Scientist: The target is a collagen alpha-1(XII) chain-like protein from Clupeocephala, possibly a single domain of it: CKTVVQADIVFLVDESWSVGQTSFSRVKDFISTIISSFQGMAFGTEGVRFGVTVFGDVPRMRIALTDYSSQEEVLRAVRDLPYVGGSRRMGDALQFLVDTVFSPVISRDHTPKIVVMITNGRSDDLVDAAAKAVADNGISLFAV

The starting binder is an antibody Fv: VH: QVQLVQSGAEVKKPGSSVKVSCKASGYTLSSYILHWVRQAPGQGLEWMGWISPRNGIPQYNEKFKGRVTITADKSTSTAYMELSSLRSEDTAVYYCARLDYIGAYWGQGTTVTVSS VL: DIQMTQSPSSLSASVGDRVTITCKASQNVLRQLAWYQQKPGKAPKSLISSASLLQSGVPSRFSGSGSGTDFTLTISSLQPEDFATYFCQQDWYKPFTFGQGTKVEIK

Predicted structure:
């Protein structure tokens, strides 16, 4: 039997050129450590779901919340994430959370929406409106 | 209603250029990327590039880099693809498309014929 | 470039049949794989994104599965309007290449 707790957890990851390959690999290790700490929990439709969205020039949803239903699959996917580079358009990324990552097609009722943003610098675009949209849509955003 | 309406068919001579337009309506032009895809007669689909209308930054298939220019005008909600130094193998239907996880919309296509 | 190989290249089927089309990527694309339907003279229509996410307005008889390099589109009970050509496309790295297509014909 696995513990059943519903939560939607998305890592929003800076992949700009300023991060670099070594730091990006450390970010993947950090994400893997967090996901591994959910051992013994149900994953998938009735449990915890993890997603990874990267941002640089444009946001890209590398792992959707609906993609995997086991811890092992998600961990394997994180290991295989590429580092692409680009600018650091954080405002576009925040708006993308609202419009796409947590769209009504993907979202679950009565389920916490948690975003852990991993970035090492200032945004190349304006963030204020997108940050408000994130808050207005009940998304808990944590920066590291 | 989301719609993508493209400019009309074109017949061009080798060595010339063509510029195809794609007018978007029925949604706020925002963080949605517009793709350009072509299809030669009797062949499959080929990705040419995309543009983010919010920031105006294009990305290209290296096969076409140097010959293709993709732009967007937010004030008219219109994207453009220009292909230069046309050859007979550029004869194809050219599509613009908004390809989202939650919705996808294709233009009707623009036939470009490069005749000898 | 990532090569996308579909099989079969064509098939004949009857209304009501279960149809399976496969798509193989030359490298791991996780689940960044889309499926499209195209009828002659028409623009493509998006069916599935992220390997299995059904697009709005697409009948539930369409489903997608797979991850990594091997992907499947299934039509559980073929209908007259499903006779078309089907394409996969990887959304992993540019150029975002398409498979060569699978033509589904009425028997």

What is the site like?

Colleague: It centres on a target strand carrying Arg60, Met61 and Arg62. Nearby loops and helices supply acidic residues, including Asp57, Asp67, Asp80, Asp92 and Asp99, and nonpolar ones such as Val58, Ala77, Pro82, Val84 and Val105. Binder residues are labelled VH or VL, numbered sequentially along each chain. All structures and binding effects here are computed rather than measured, and may be mistaken.

Scientist: What does VH Asn55→His, in CDR-H2, do?

Colleague: It ranks worse than the starting design. VH Asn55 hydrogen-bonds to the backbone of target Asp57 and rests against Arg89. Histidine keeps the Arg89 contact but bonds to target Asp92 instead. The small amide's backbone bond seems to be worth more than its replacement, and asparagine stays.

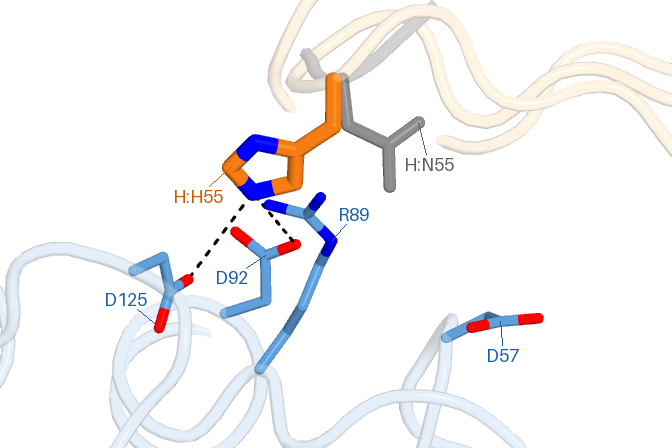
VH Asn55→His near target Asp57, Arg89 and Asp92, with the old side chain gray, the new one orange and target residues blue. Each close-up shows one of several predicted models, with close polar atoms joined by dashes; the discussion ignores those that don't recur across predictions.

Scientist: And VL Ser50→Gly, in CDR-L2?

Colleague: Predicted binding is improved, making this the running best. Either residue only grazes target Asp67. Elsewhere, VH Tyr101 trades contact with target Thr100 for Ala64. Removing the side chain may let the loops settle differently, but the local contacts don't explain the gain.

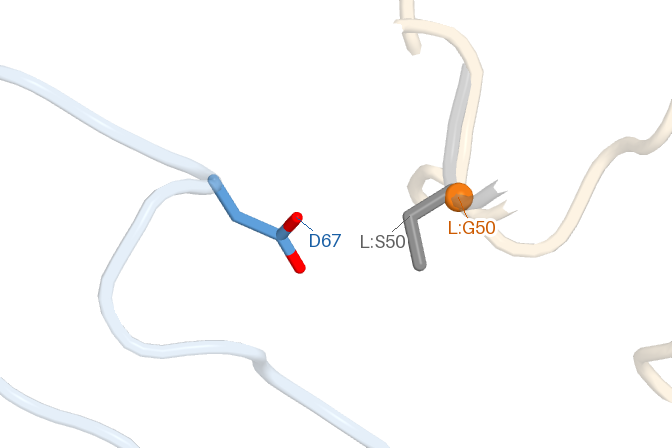
VL Ser50→Gly beside target Asp67.

Scientist: With that glycine in place, how does VL Leu53→Asp fare in the same loop?

Colleague: It ranks far worse and is dropped. The leucine lies at the edge of target Val105. The variant can't be placed reliably on the target, so its contacts are unknown. Plausibly, a carboxylate is costly next to that nonpolar side chain.

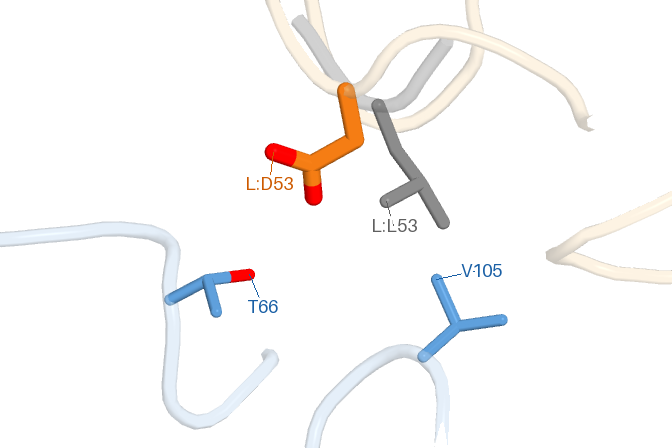
VL Leu53→Asp laid onto the earlier design's pose, with target Thr66 and Val105.

Scientist: What about VL Phe96→Tyr, in CDR-L3?

Colleague: Predicted binding is essentially unchanged, so phenylalanine stays. Both rings lie against target Arg60, and the added hydroxyl finds no evident partner.

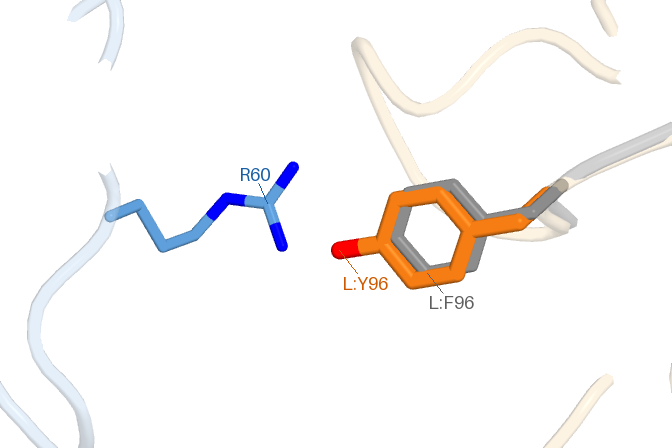
VL Phe96→Tyr beside target Arg60.

Scientist: And VL Phe96→Val?

Colleague: The modelled interaction gets much weaker, and the variant is set aside. Valine makes no lasting contact with target Arg60. VL Gln32 also loses its hold on target Arg62, and VL Arg31 its salt bridge to Asp67, although VL Trp92 gains contact with Arg62. Aromatic faces suit arginine's flat, charged group, so together with tyrosine this suggests that the ring matters.

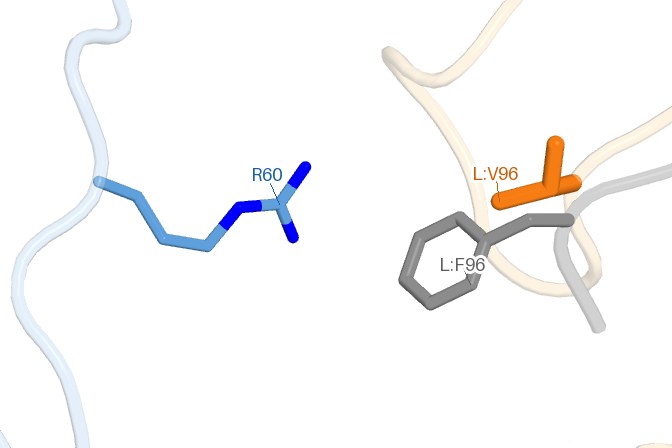
VL Phe96→Val beside target Arg60.

Scientist: What happens with VH Arg54→Tyr in CDR-H2 and VH Tyr101→Thr in CDR-H3 together?

Colleague: Predicted binding is greatly reduced, and neither is kept. In the running best, VH Arg54 forms a salt bridge with target Asp92, while VH Tyr101 lies against Met61 and Ala64 and hydrogen-bonds to Asp67. The variant has no trustworthy modelled arrangement. Losing either the charge pair or the large ring could be responsible.

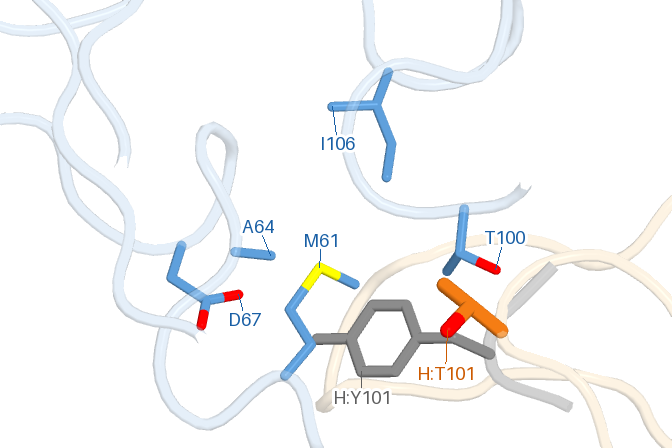
VH Tyr101→Thr laid onto the earlier design's pose, with target Met61, Ala64 and Asp67.

Scientist: How about VH Ser31→Lys in CDR-H1 with VL Arg31→Lys in CDR-L1?

Colleague: The modelled interface improves, and both enter the running best. VH Ser31 has no stable partner, whereas lysine reaches target Asp99 to form a salt bridge. VL Lys31 gives up arginine's salt bridge to target Asp67, but still bonds to that residue's backbone and sits against it and Tyr68. The new charge pair is a tempting explanation, but this variant can't separate the mutations.

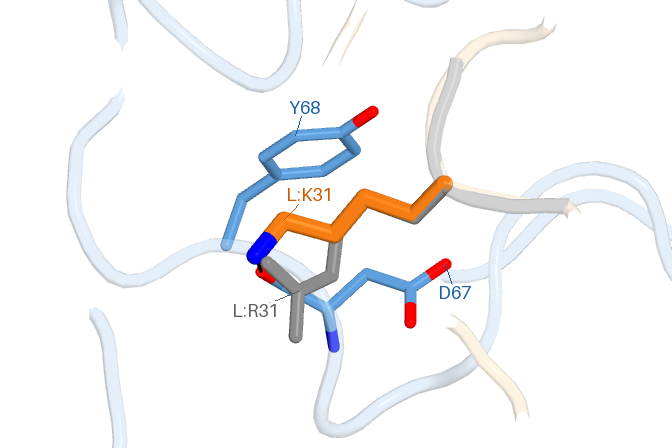
VL Arg31→Lys with target Asp67 and Tyr68.

Scientist: What does VH Ile102→Phe do in CDR-H3?

Colleague: It ranks about the same, so isoleucine remains. Isoleucine touches target Ile106, and the larger ring also covers Thr100, Ser103 and Val105. However, VH Lys31 loses its salt bridge, and VH Tyr101 loses contact with target Ala64 and Ile106. The gains and losses may cancel.

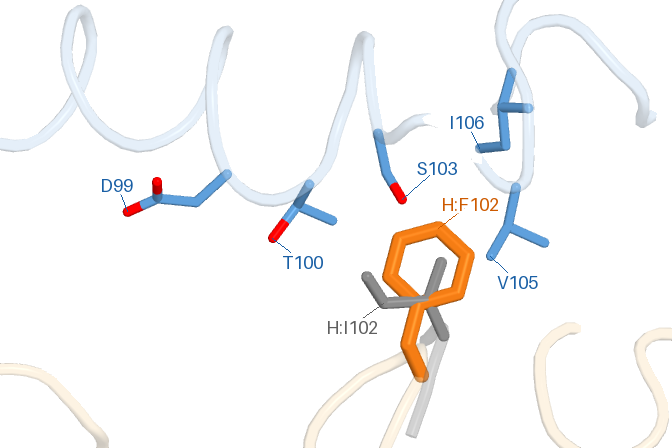
VH Ile102→Phe with target Thr100, Ser103, Val105 and Ile106.

Scientist: And VL Gln32→Glu, in CDR-L1?

Colleague: The modelled interface deteriorates sharply, so glutamine stays. It lies along target Arg62 and hydrogen-bonds to it, while glutamate forms salt bridges with Arg60 and Arg62. That looks attractive, but VH Trp50 loses contact with target Arg60, VH Asn55 loses its bond to Asp57, and VH Tyr101 shifts from Ala64 toward target Phe96 and Thr100. The charge may pull the arginines out of an arrangement that suits the rest of the binder.

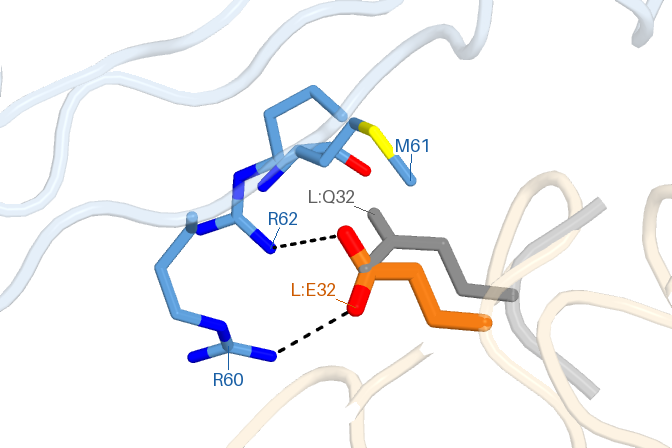
VL Gln32→Glu with target Arg60, Met61 and Arg62.

Scientist: How does VL Trp92→Phe, in CDR-L3, compare?

Colleague: The modelled interaction gets stronger, and this becomes the running best. Both residues rest against target Pro82 and make a backbone hydrogen bond with Arg62. With phenylalanine, the backbone also bonds to target Arg60. The smaller ring may let the loop sit more snugly against the strand.

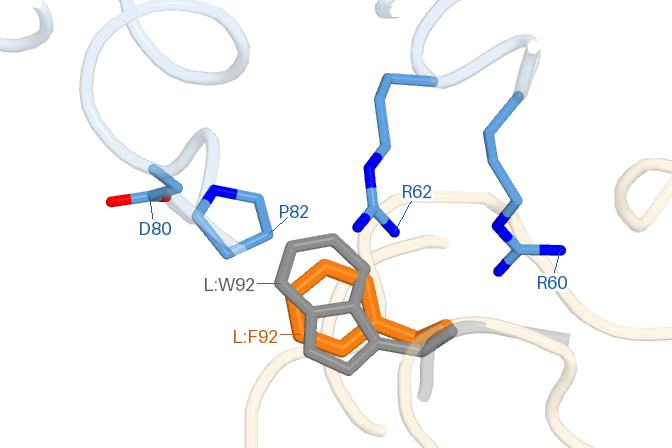
VL Trp92→Phe with target Arg60, Arg62 and Pro82.

Scientist: What about VL Gln32→Asn combined with VL Phe96→Thr?

Colleague: That variant ranks worse and isn't carried forward. The shorter amide loses target Arg62 and only brushes Met61, while threonine loses the ring's contact with Arg60. VH Asn55 and VL Tyr93 also lose their contacts with target Asp57 and Val84, respectively, and new VH contacts apparently don't compensate. Both replacements may be too short for the arginines, though their effects can't be separated.

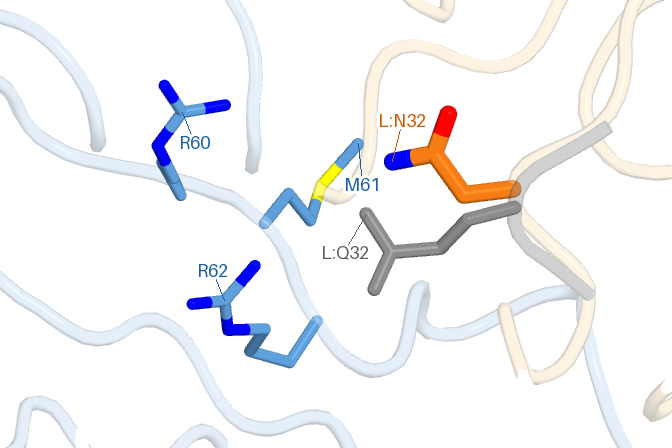
VL Gln32→Asn with target Arg60, Met61 and Arg62.

Scientist: What does the reversion VH Lys31→Ser show?

Colleague: Predicted binding is about unchanged, and the running best keeps lysine. The salt bridge to target Asp99 disappears with nothing in its place, so it seems dispensable here, perhaps because water competes well for those charges.

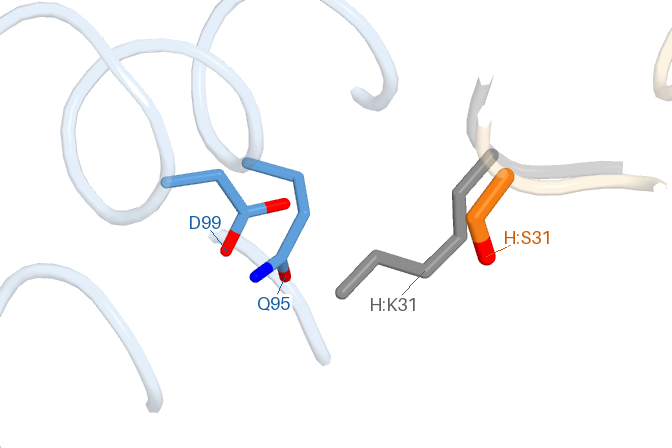
VH Lys31→Ser with target Gln95 and Asp99.

Scientist: And the reversion VL Lys31→Arg?

Colleague: It ranks about level, so lysine stays here too. Arginine restores the salt bridge to target Asp67 and keeps the backbone bond and Tyr68 contact, while VH Ile57 gains contact with target Asp57. Neither reversion matters much alone in this background, so the pair's earlier gain can't be assigned to either lysine.

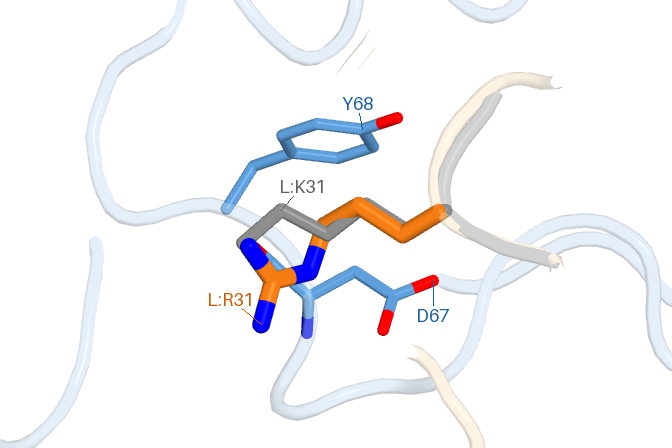
VL Lys31→Arg with target Asp67 and Tyr68.

Scientist: How does VL Leu30→Thr fare, in CDR-L1?

Colleague: Predicted binding is reduced, and leucine is retained. It nestles against Ala77 on a target helix, whereas threonine merely skims Arg62, Tyr68 and Asp80. The shorter, more polar side chain probably can't maintain that hydrophobic contact.

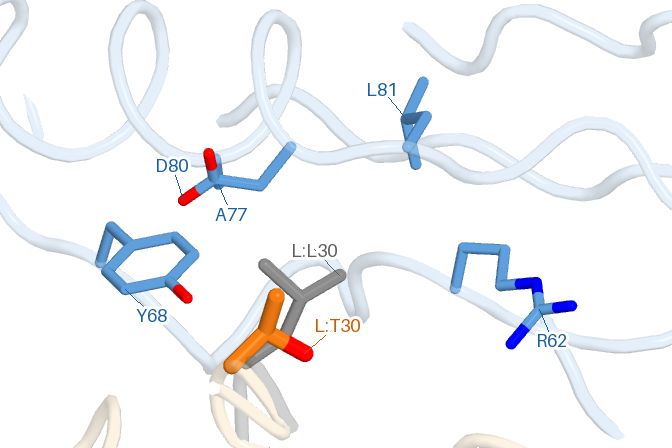
VL Leu30→Thr with target Arg62, Tyr68, Ala77 and Asp80.

Scientist: And VH Ile57→Leu in CDR-H2 together with VL Leu30→Tyr?

Colleague: The modelled interaction becomes far weaker, and neither is kept. Either VH residue makes only glancing contact with target Asp57. VL Tyr30 still meets target Ala77 and hydrogen-bonds to Asp80, but VL Asn28 loses its own bond to Asp80. The salt bridges from VL Asp91 to target Arg60 and VH Lys31 to Asp99 also go. The bulky ring may displace its neighbours, though the VH mutation could contribute.

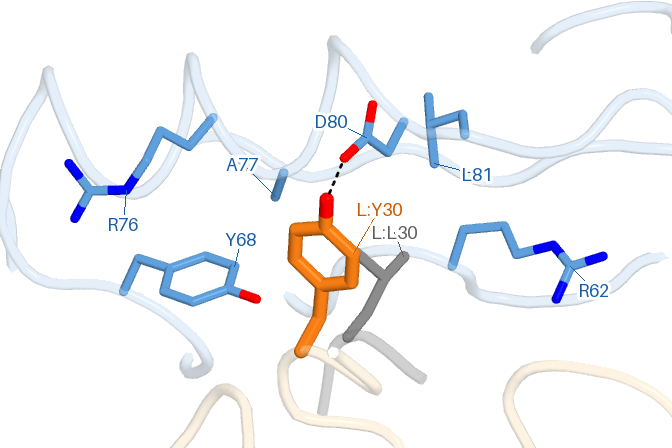
VL Leu30→Tyr with target Arg62, Tyr68, Ala77 and Asp80.

Scientist: Which design is best overall?

Colleague: The one carrying VH Ser31→Lys, VL Arg31→Lys, VL Ser50→Gly and VL Trp92→Phe. It ranks far better than the start, and its interface is predicted with confidence. Its sequence is: VH: QVQLVQSGAEVKKPGSSVKVSCKASGYTLSKYILHWVRQAPGQGLEWMGWISPRNGIPQYNEKFKGRVTITADKSTSTAYMELSSLRSEDTAVYYCARLDYIGAYWGQGTTVTVSS VL: DIQMTQSPSSLSASVGDRVTITCKASQNVLKQLAWYQQKPGKAPKSLISGASLLQSGVPSRFSGSGSGTDFTLTISSLQPEDFATYFCQQDFYKPFTFGQGTKVEIK

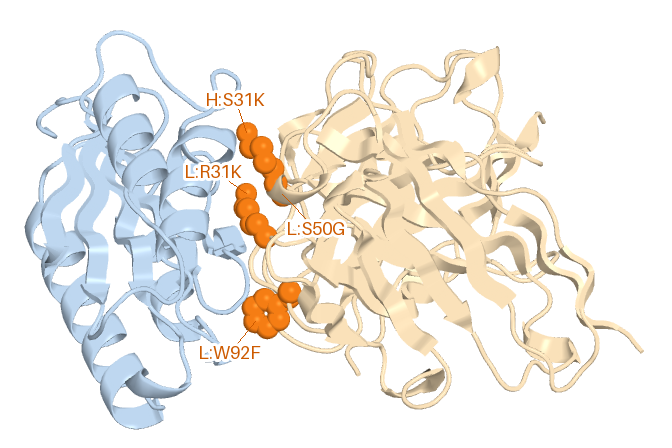
The whole final complex, with the target pale blue, the binder pale orange and side chains that differ from the start as orange spheres.

Scientist: So what does this target want from a binder?

Colleague: The predictions favor a close fit around target Arg60 and Arg62: an aromatic ring at VL position 96, neutral glutamine at VL 32, and phenylalanine over tryptophan at VL 92. VL Asp91 and VH Trp50 also engage Arg60, though no variant tests them.

Around that core, they favor leucines at VL 30 and 53 for target Ala77 and Val105, glycine at VL 50, and VH Asn55 for the Asp57 backbone. VH Arg54 and Tyr101 look worth keeping, though they are only changed together. Lysine and arginine both serve at VL 31, and the charge at VH 31 appears optional.

They argue against acids at VL 32 or 53 and small side chains at VL 96 or 30. They also suggest judging any added salt bridge or larger ring by what it displaces, since new contacts here often come at the expense of existing ones.